# Editing a nanobody against a RelE/ParE family toxin

The target was a Bacteroidota protein of the RelE/ParE family, the toxin half of a type II toxin-antitoxin system. The site considered here was mostly helical, with hydrophobic residues alongside acidic ones and a small contribution from a strand.

Target sequence: MALKIEWTANAIEDYKQVVDYLLKEWPLKVAADFVNNLEERVDNLNSFPNIGMASLKDPSIRSIVITKHNKLYYRNSPGKIEILGIFDTRQSPGKNKYD

The binder was a 113-residue nanobody, with antigen-binding loops CDR1, CDR2 and CDR3.

Starting binder sequence: QVQLQESGGGLVQPGGSLRLSCAASGTPLKFSSVGWYRQAPGKERELVASISPLGVTIYAESVEGRFTISRDNVKNTLYLQMNSLKPEDTAMYYCRDSSRDSWGQGTQVTVSS

Predicted structure:
Amino acid sequence: MALKIEWTANAIEDYKQVVDYLLKEWPLKVAADFVNNLEERVDNLNSFPNIGMASLKDPSIRSIVITKHNKLYYRNSPGKIEILGIFDTRQSPGKNKYD
Amino acid sequence: QVQLQESGGGLVQPGGSLRLSCAASGTPLKFSSVGWYRQAPGKERELVASISPLGVTIYAESVEGRFTISRDNVKNTLYLQMNSLKPEDTAMYYCRDSSRDSWGQGTQVTVSS
């Protein structure tokens, strides 16, 4: 069976904030496409848990690009994938606690 | 494979309410981004509301505050509660599983003035 995917409270909050931003500043289709793309990319982690780029700070943490402006960070652990957060790559690099 | 079947459409007066249902078979909806679209005569099909596996909802501006999307994972059914209906809500309503690019046959909603 596939790995168990768990979302942290922080990751859920990040996801909601990106969707809220897109709904406020962009056409509805952009927000819908983001949701669909995110869901597909996270689902692919069941089959390819090591596809993301490993963090230099903590090799158990990996990231995948969702859009040119957003990276999703996850931890690949025995039996599960833990979604840790979504970072807007246009923010200050000092705020990215995973890179 | 997923098969989607809508129900709950009908004729309603302005200000009235309807609840649409979309029964799914083949795969659990809880793992998919699922939603409702509508198409009025002479117009393009447009997104009305969607809900992600995590429960993140998206609504078209024209229906926000009046419509509520929800999902019953036990019954494997998607719902759209439509309140304060307006004649401009008149359309064929379709259920969609975006992950499978699957559509239902549609259910007609008509709001008479």

All structures and binding outcomes were computed, and none was checked by experiment. Numbering runs sequentially along each chain, without an antibody scheme. At each step a script edited the binder that had fared best so far, the incumbent. This was initially the starting design, which had no reliable modelled pose on the target.

## Step 1

Ser52 to Phe with Ile58 to Ala placed the binder below the incumbent in predicted binding. Neither design docked convincingly, so no contacts could explain why these CDR2 edits cost ground. They were dropped.

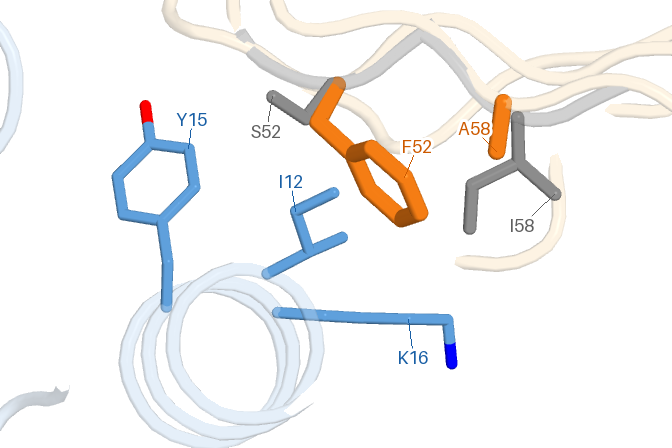
Ser52 to Phe and Ile58 to Ala near target Ile12, Tyr15 and Lys16, with the old binder laid onto the new pose (old side chains gray, new orange, target blue). The close-ups each come from a single predicted structure, whose polar contacts are dashed; the discussion ignores those that don't recur across predictions.

## Step 2

The binder carrying Ser52 to Gly and Ile58 to Phe underperformed the incumbent in the model. Putting the small and bulky side chains the other way round still left the pose uncertain, and the starting design stayed.

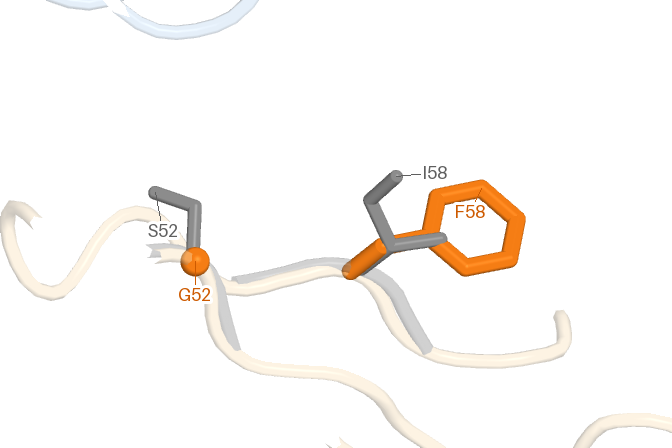
Ser52 to Gly and Ile58 to Phe, with the old binder laid onto the new pose and no target residue close enough to draw.

## Step 3

With Ser33 to Thr, predicted affinity rose above the incumbent's, and the edit was kept. A credible pose appeared, with this CDR1 residue grazing target Val35, Asn36 and Glu39. Such light contact hardly explains the gain, though threonine's branched side chain may have steadied the loop.

CDR2 supplied firmer contacts: binder Pro53 lay against target Glu39, Leu54 against target Trp7 and Tyr15, Val56 against target Tyr15 and Val19, and Ile58 against target Val19, Leu28, Ala31 and Val35.

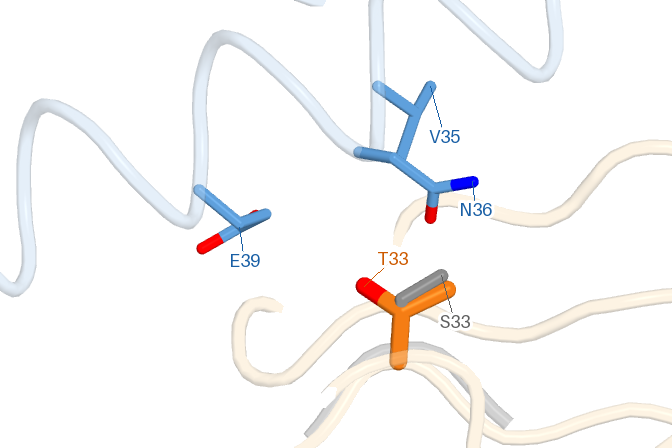
Ser33 to Thr with target Val35, Asn36 and Glu39.

## Step 4

On this prediction, Leu54 to Tyr with Ile58 to Leu would make binding much weaker, and both were dropped. Both original residues had rested on hydrophobic target surface, and with their shapes changed, the pose became unreliable. Either edit could have been responsible.

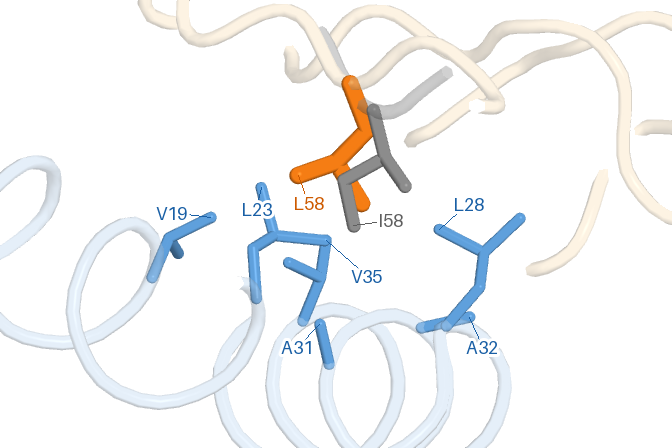
Ile58 to Leu with target Val19, Leu23, Leu28, Ala31, Ala32 and Val35.

## Step 5

Leu54 to Tyr with Ser98 to Tyr seemed strongly unfavorable to modelled binding. Binder Ser98, in CDR3, had only brushed target Asn36, and the variant had no dependable pose. Tyr54 had now featured in two discarded designs, but never alone.

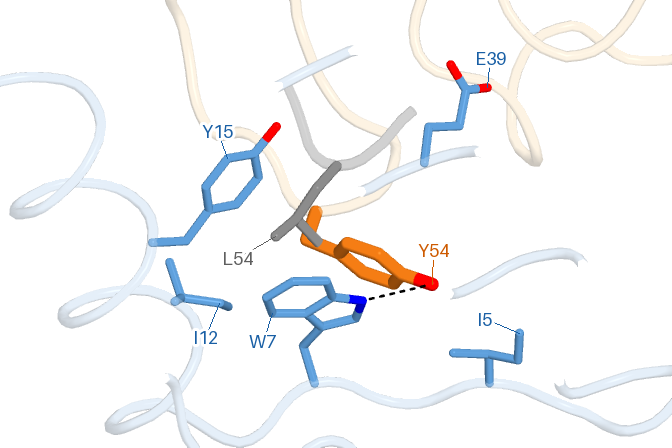
Leu54 to Tyr with target Ile5, Trp7, Ile12, Tyr15 and Glu39.

## Step 6

The calculation put Leu54 to Gly with Tyr59 to Ser far below the incumbent, which stayed. No trustworthy pose remained. Glycine removed the side chain that had covered target Trp7 and Tyr15, a plausible cause, although binder Tyr59, lightly touching target Leu28, changed too.

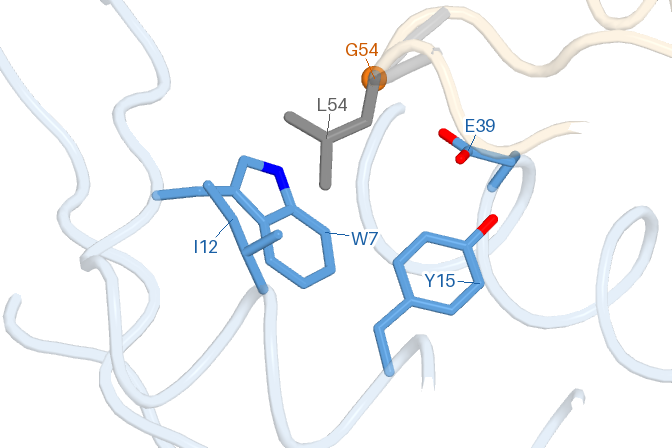
Leu54 to Gly, laid onto the earlier design's pose, with target Trp7, Ile12, Tyr15 and Glu39.

## Step 7

The binder carrying Pro53 to Arg and Val56 to Ile outperformed the incumbent in predicted binding and replaced it. Proline had simply rested on target Glu39. Arginine added a backbone hydrogen bond there and a salt bridge to target Glu40, while binder Leu54 gained its own backbone bond to target Glu39. Unlike proline, arginine has a backbone NH to donate and a positive charge suited to this acidic patch.

Binder Ile56, one carbon larger than valine, kept target Tyr15 and Val19 and also reached target Lys16. The two edits shared the credit.

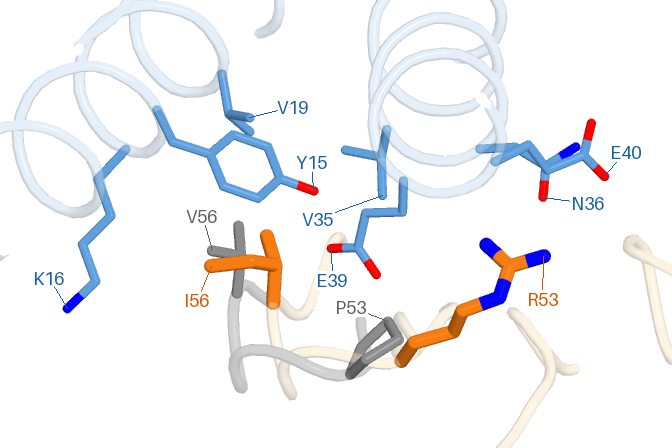
Pro53 to Arg and Val56 to Ile with target Tyr15, Lys16, Val19, Val35, Asn36, Glu39 and Glu40.

## Step 8

With Leu54 to Ile and Ile56 to Val, computed affinity stayed about level, so the incumbent remained. Binder Ile54 still covered target Trp7 and Tyr15 but lost target Glu39, and Val56 gave up target Lys16. Those contacts appeared dispensable, hinting that Arg53 had mattered more in step 7.

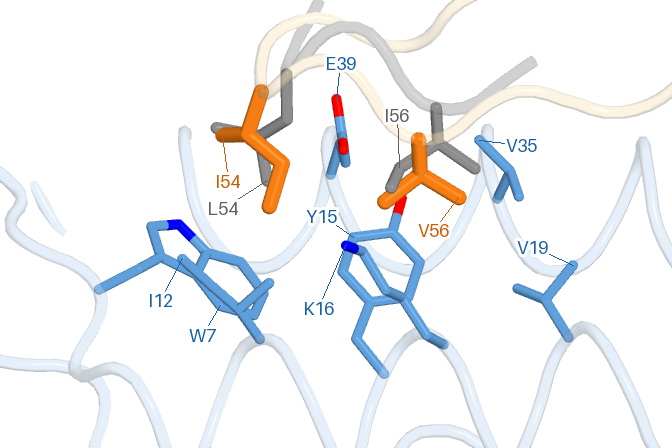
Leu54 to Ile and Ile56 to Val with target Trp7, Ile12, Tyr15, Lys16, Val19, Val35 and Glu39.

## Step 9

Leu54 to Tyr with Thr57 to Ile was predicted to make binding stronger, and both were carried forward. Tyrosine kept target Trp7 and the backbone bond to target Glu39, traded target Tyr15 for Val42, and hydrogen-bonded to target Asp43. Binder Arg53 now formed its salt bridge with target Asp43 and packed less against Glu39.

Position 57 made no consistent target contact before or after, though an indirect effect remained possible. Tyr54's different fate in steps 4 and 5 may have reflected its partner edits or the Pro53 then beside it.

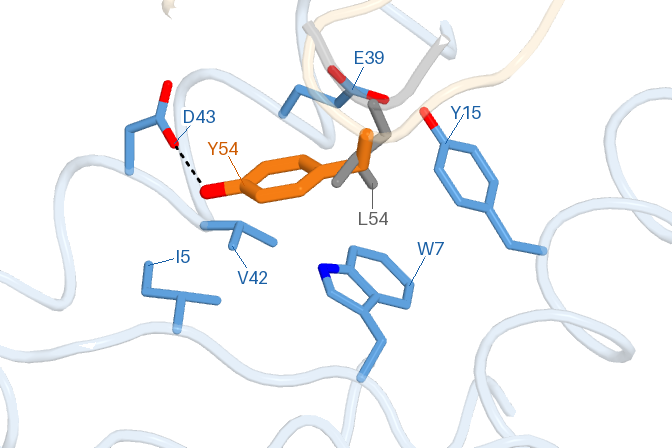
Leu54 to Tyr with target Ile5, Trp7, Tyr15, Glu39, Val42 and Asp43.

## Step 10

Tyr54 to Arg appeared highly unfavorable to predicted binding and was discarded. Arginine lay against target Trp7, Tyr15 and Glu39 but lost both hydrogen bonds and the contact with target Val42. It formed no salt bridge despite the nearby acids, so its charge was probably ill suited to this partly hydrophobic spot.

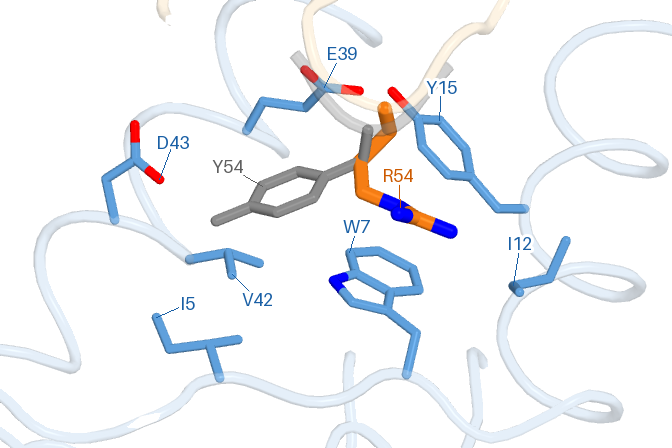
Tyr54 to Arg with target Ile5, Trp7, Ile12, Tyr15, Glu39, Val42 and Asp43.

## Step 11

Modelling placed Tyr59 to Phe roughly level with the incumbent, which stayed. Either ring only skimmed target Leu28, suggesting that the hydroxyl contributed little.

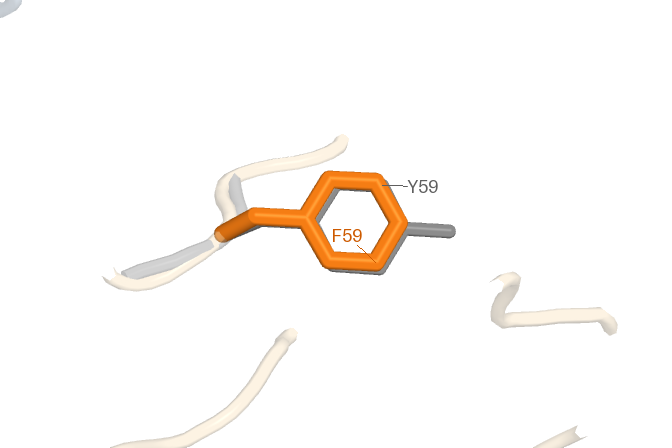
Tyr59 to Phe, with no target residue close enough to draw.

## Step 12

The binder carrying Arg53 to Asn and Tyr54 to Phe fell short of the incumbent in predicted binding. Both backbone bonds to target Glu39 survived, Phe54 added target Ile5, and binder Ser52 packed against target Glu39. However, the salt bridge and hydrogen bond to target Asp43 both disappeared, which likely outweighed the extra packing. Neither edit was kept.

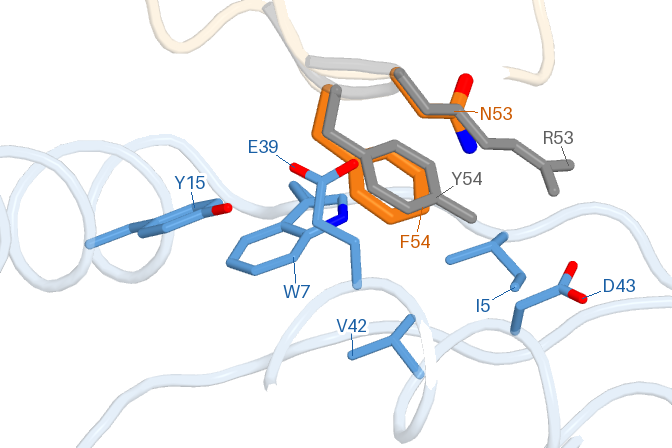
Arg53 to Asn and Tyr54 to Phe with target Ile5, Trp7, Tyr15, Glu39, Val42 and Asp43.

## Step 13

With Thr33 to Gln, predicted affinity held about level, and threonine stayed. The longer glutamine turned a glancing contact with target Asn36 into packing and a hydrogen bond to its backbone, while binder Ile56 lost target Lys16. An added hydrogen bond did not guarantee a gain.

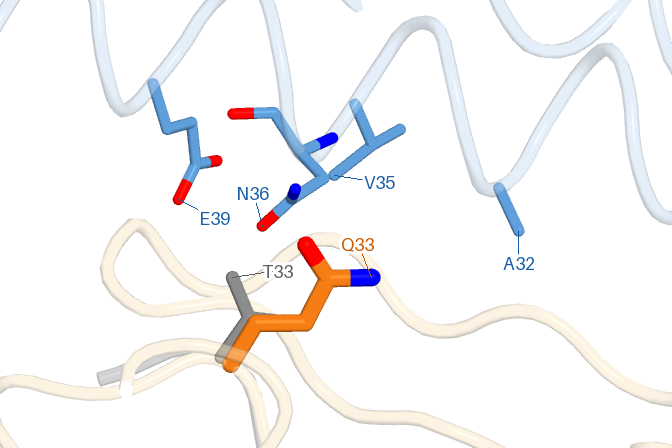
Thr33 to Gln with target Ala32, Val35, Asn36 and Glu39.

## Step 14

In the model, Arg53 to Ile with Tyr54 to Phe made binding far weaker, and both were dropped. The backbone bonds to target Glu39 again persisted while both links to target Asp43 vanished. This variant differed from step 12 only at position 53, suggesting that a branched hydrophobic residue suited the acidic patch even less than polar asparagine.

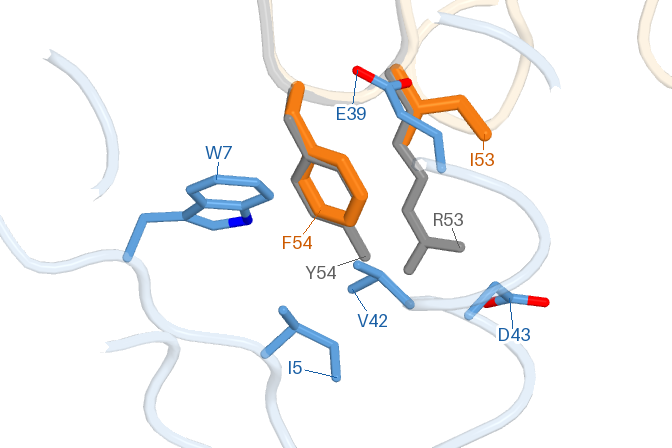
Arg53 to Ile and Tyr54 to Phe with target Ile5, Trp7, Glu39, Val42 and Asp43.

## Step 15

Arg53 to Lys with Ile58 to Tyr seemed inconsequential for predicted binding, and the incumbent remained. Lysine preserved the backbone bond to target Glu39 and the salt bridge to target Asp43, consistent with charge being what counted. Binder Tyr58 kept target Leu23, Leu28 and Ala32, exchanging target Val19 and Ala31 for Val35, so that patch apparently had room for a ring.

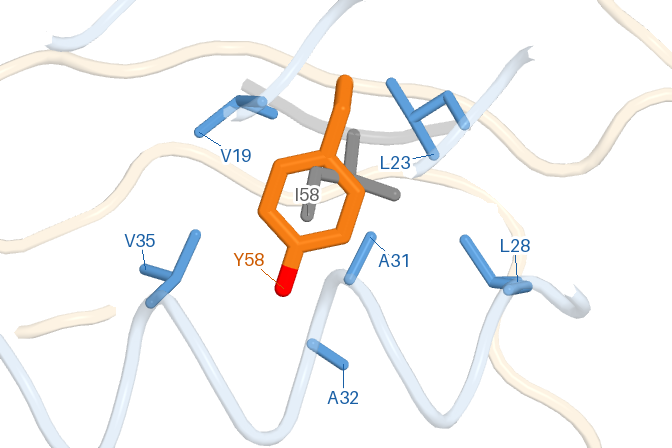
Ile58 to Tyr with target Val19, Leu23, Leu28, Ala31, Ala32 and Val35.

## Step 16

Tyr54 to Ile with Ser98 to Asn came out about level in computed binding, leaving the incumbent in place. Isoleucine covered target Trp7 and Tyr15 without either of tyrosine's hydrogen bonds, and binder Ile58 lost target Leu28. Binder Asn98 packed on target Asn36, where serine had no lasting contact. That may have compensated, or hydrophobic cover at position 54 may have sufficed.

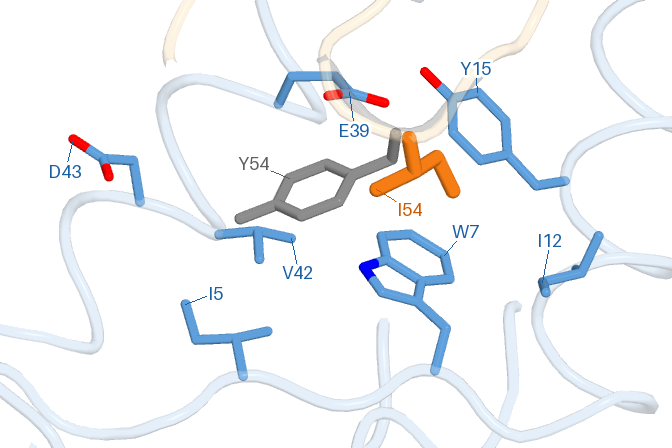
Tyr54 to Ile with target Ile5, Trp7, Ile12, Tyr15, Glu39, Val42 and Asp43.

## Step 17

The binder carrying Ile56 to Leu and Tyr59 to His fell far behind the incumbent in predicted binding and was discarded. Its pose was unreliable. Leucine branches farther from the backbone than isoleucine or valine and may have fitted target Tyr15 and Val19 poorly, but the histidine could also have been responsible.

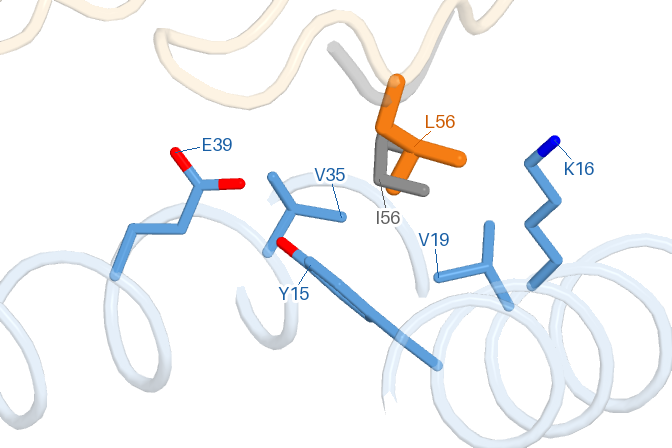
Ile56 to Leu, laid onto the earlier design's pose, with target Tyr15, Lys16, Val19, Val35 and Glu39.

## Step 18

With Arg53 to Asn and Ile56 to Tyr, predicted affinity sank far below the incumbent's, and neither was kept. No convincing pose survived. Asn53 had still allowed docking in step 12, so suspicion fell on the bulky tyrosine crowding target Tyr15, Lys16 and Val19, on top of the lost charge.

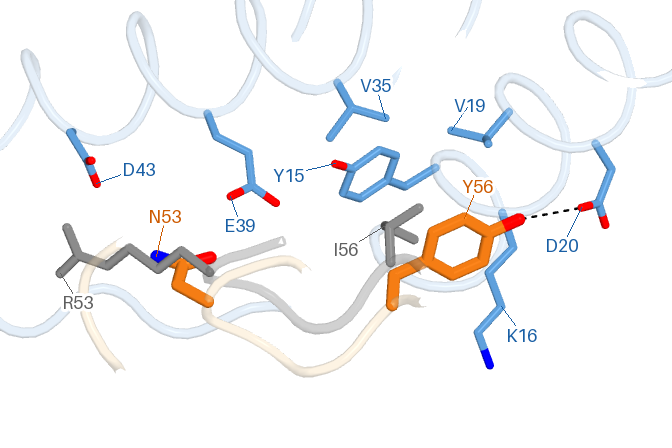
Arg53 to Asn and Ile56 to Tyr with target Tyr15, Lys16, Val19, Asp20, Val35, Glu39 and Asp43.

## The best design and what the target wants

The best design came from step 9 and carried Ser33 to Thr, Pro53 to Arg, Leu54 to Tyr, Val56 to Ile and Thr57 to Ile. Its predicted binding was far better than the starting design's, though its interface was modelled with only moderate confidence.

Final binder sequence: QVQLQESGGGLVQPGGSLRLSCAASGTPLKFSTVGWYRQAPGKERELVASISRYGIIIYAESVEGRFTISRDNVKNTLYLQMNSLKPEDTAMYYCRDSSRDSWGQGTQVTVSS

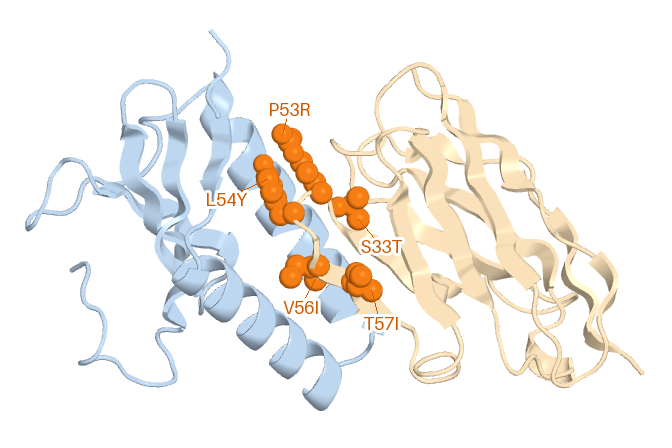
The final complex, target pale blue and binder pale orange, with side chains that differ from the start as orange spheres.

CDR2 carried the interface, helped by framework Leu47 against target Leu28. Toward the target's acidic patch, the predictions favored Arg or Lys at binder position 53 for pairing with Asp43, while binder Ser52 and the backbone at 53 and 54 hydrogen-bonded to target Glu39.

Elsewhere they favored hydrophobic side chains. Position 54 suited Tyr or Ile over target Trp7, with Tyr also reaching target Asp43. Position 56 suited Ile or Val against target Tyr15 and Val19. Position 58 suited Ile, or possibly Tyr, on the target surface around Leu23, Leu28 and Ala32. At the margin, Thr or Gln served at 33, and Tyr or Phe at 59.

The clearest thing to avoid was Arg at 54. On the weaker evidence of paired edits, the predictions also disfavored an uncharged residue at 53, Gly at 54, and Leu or Tyr at 56.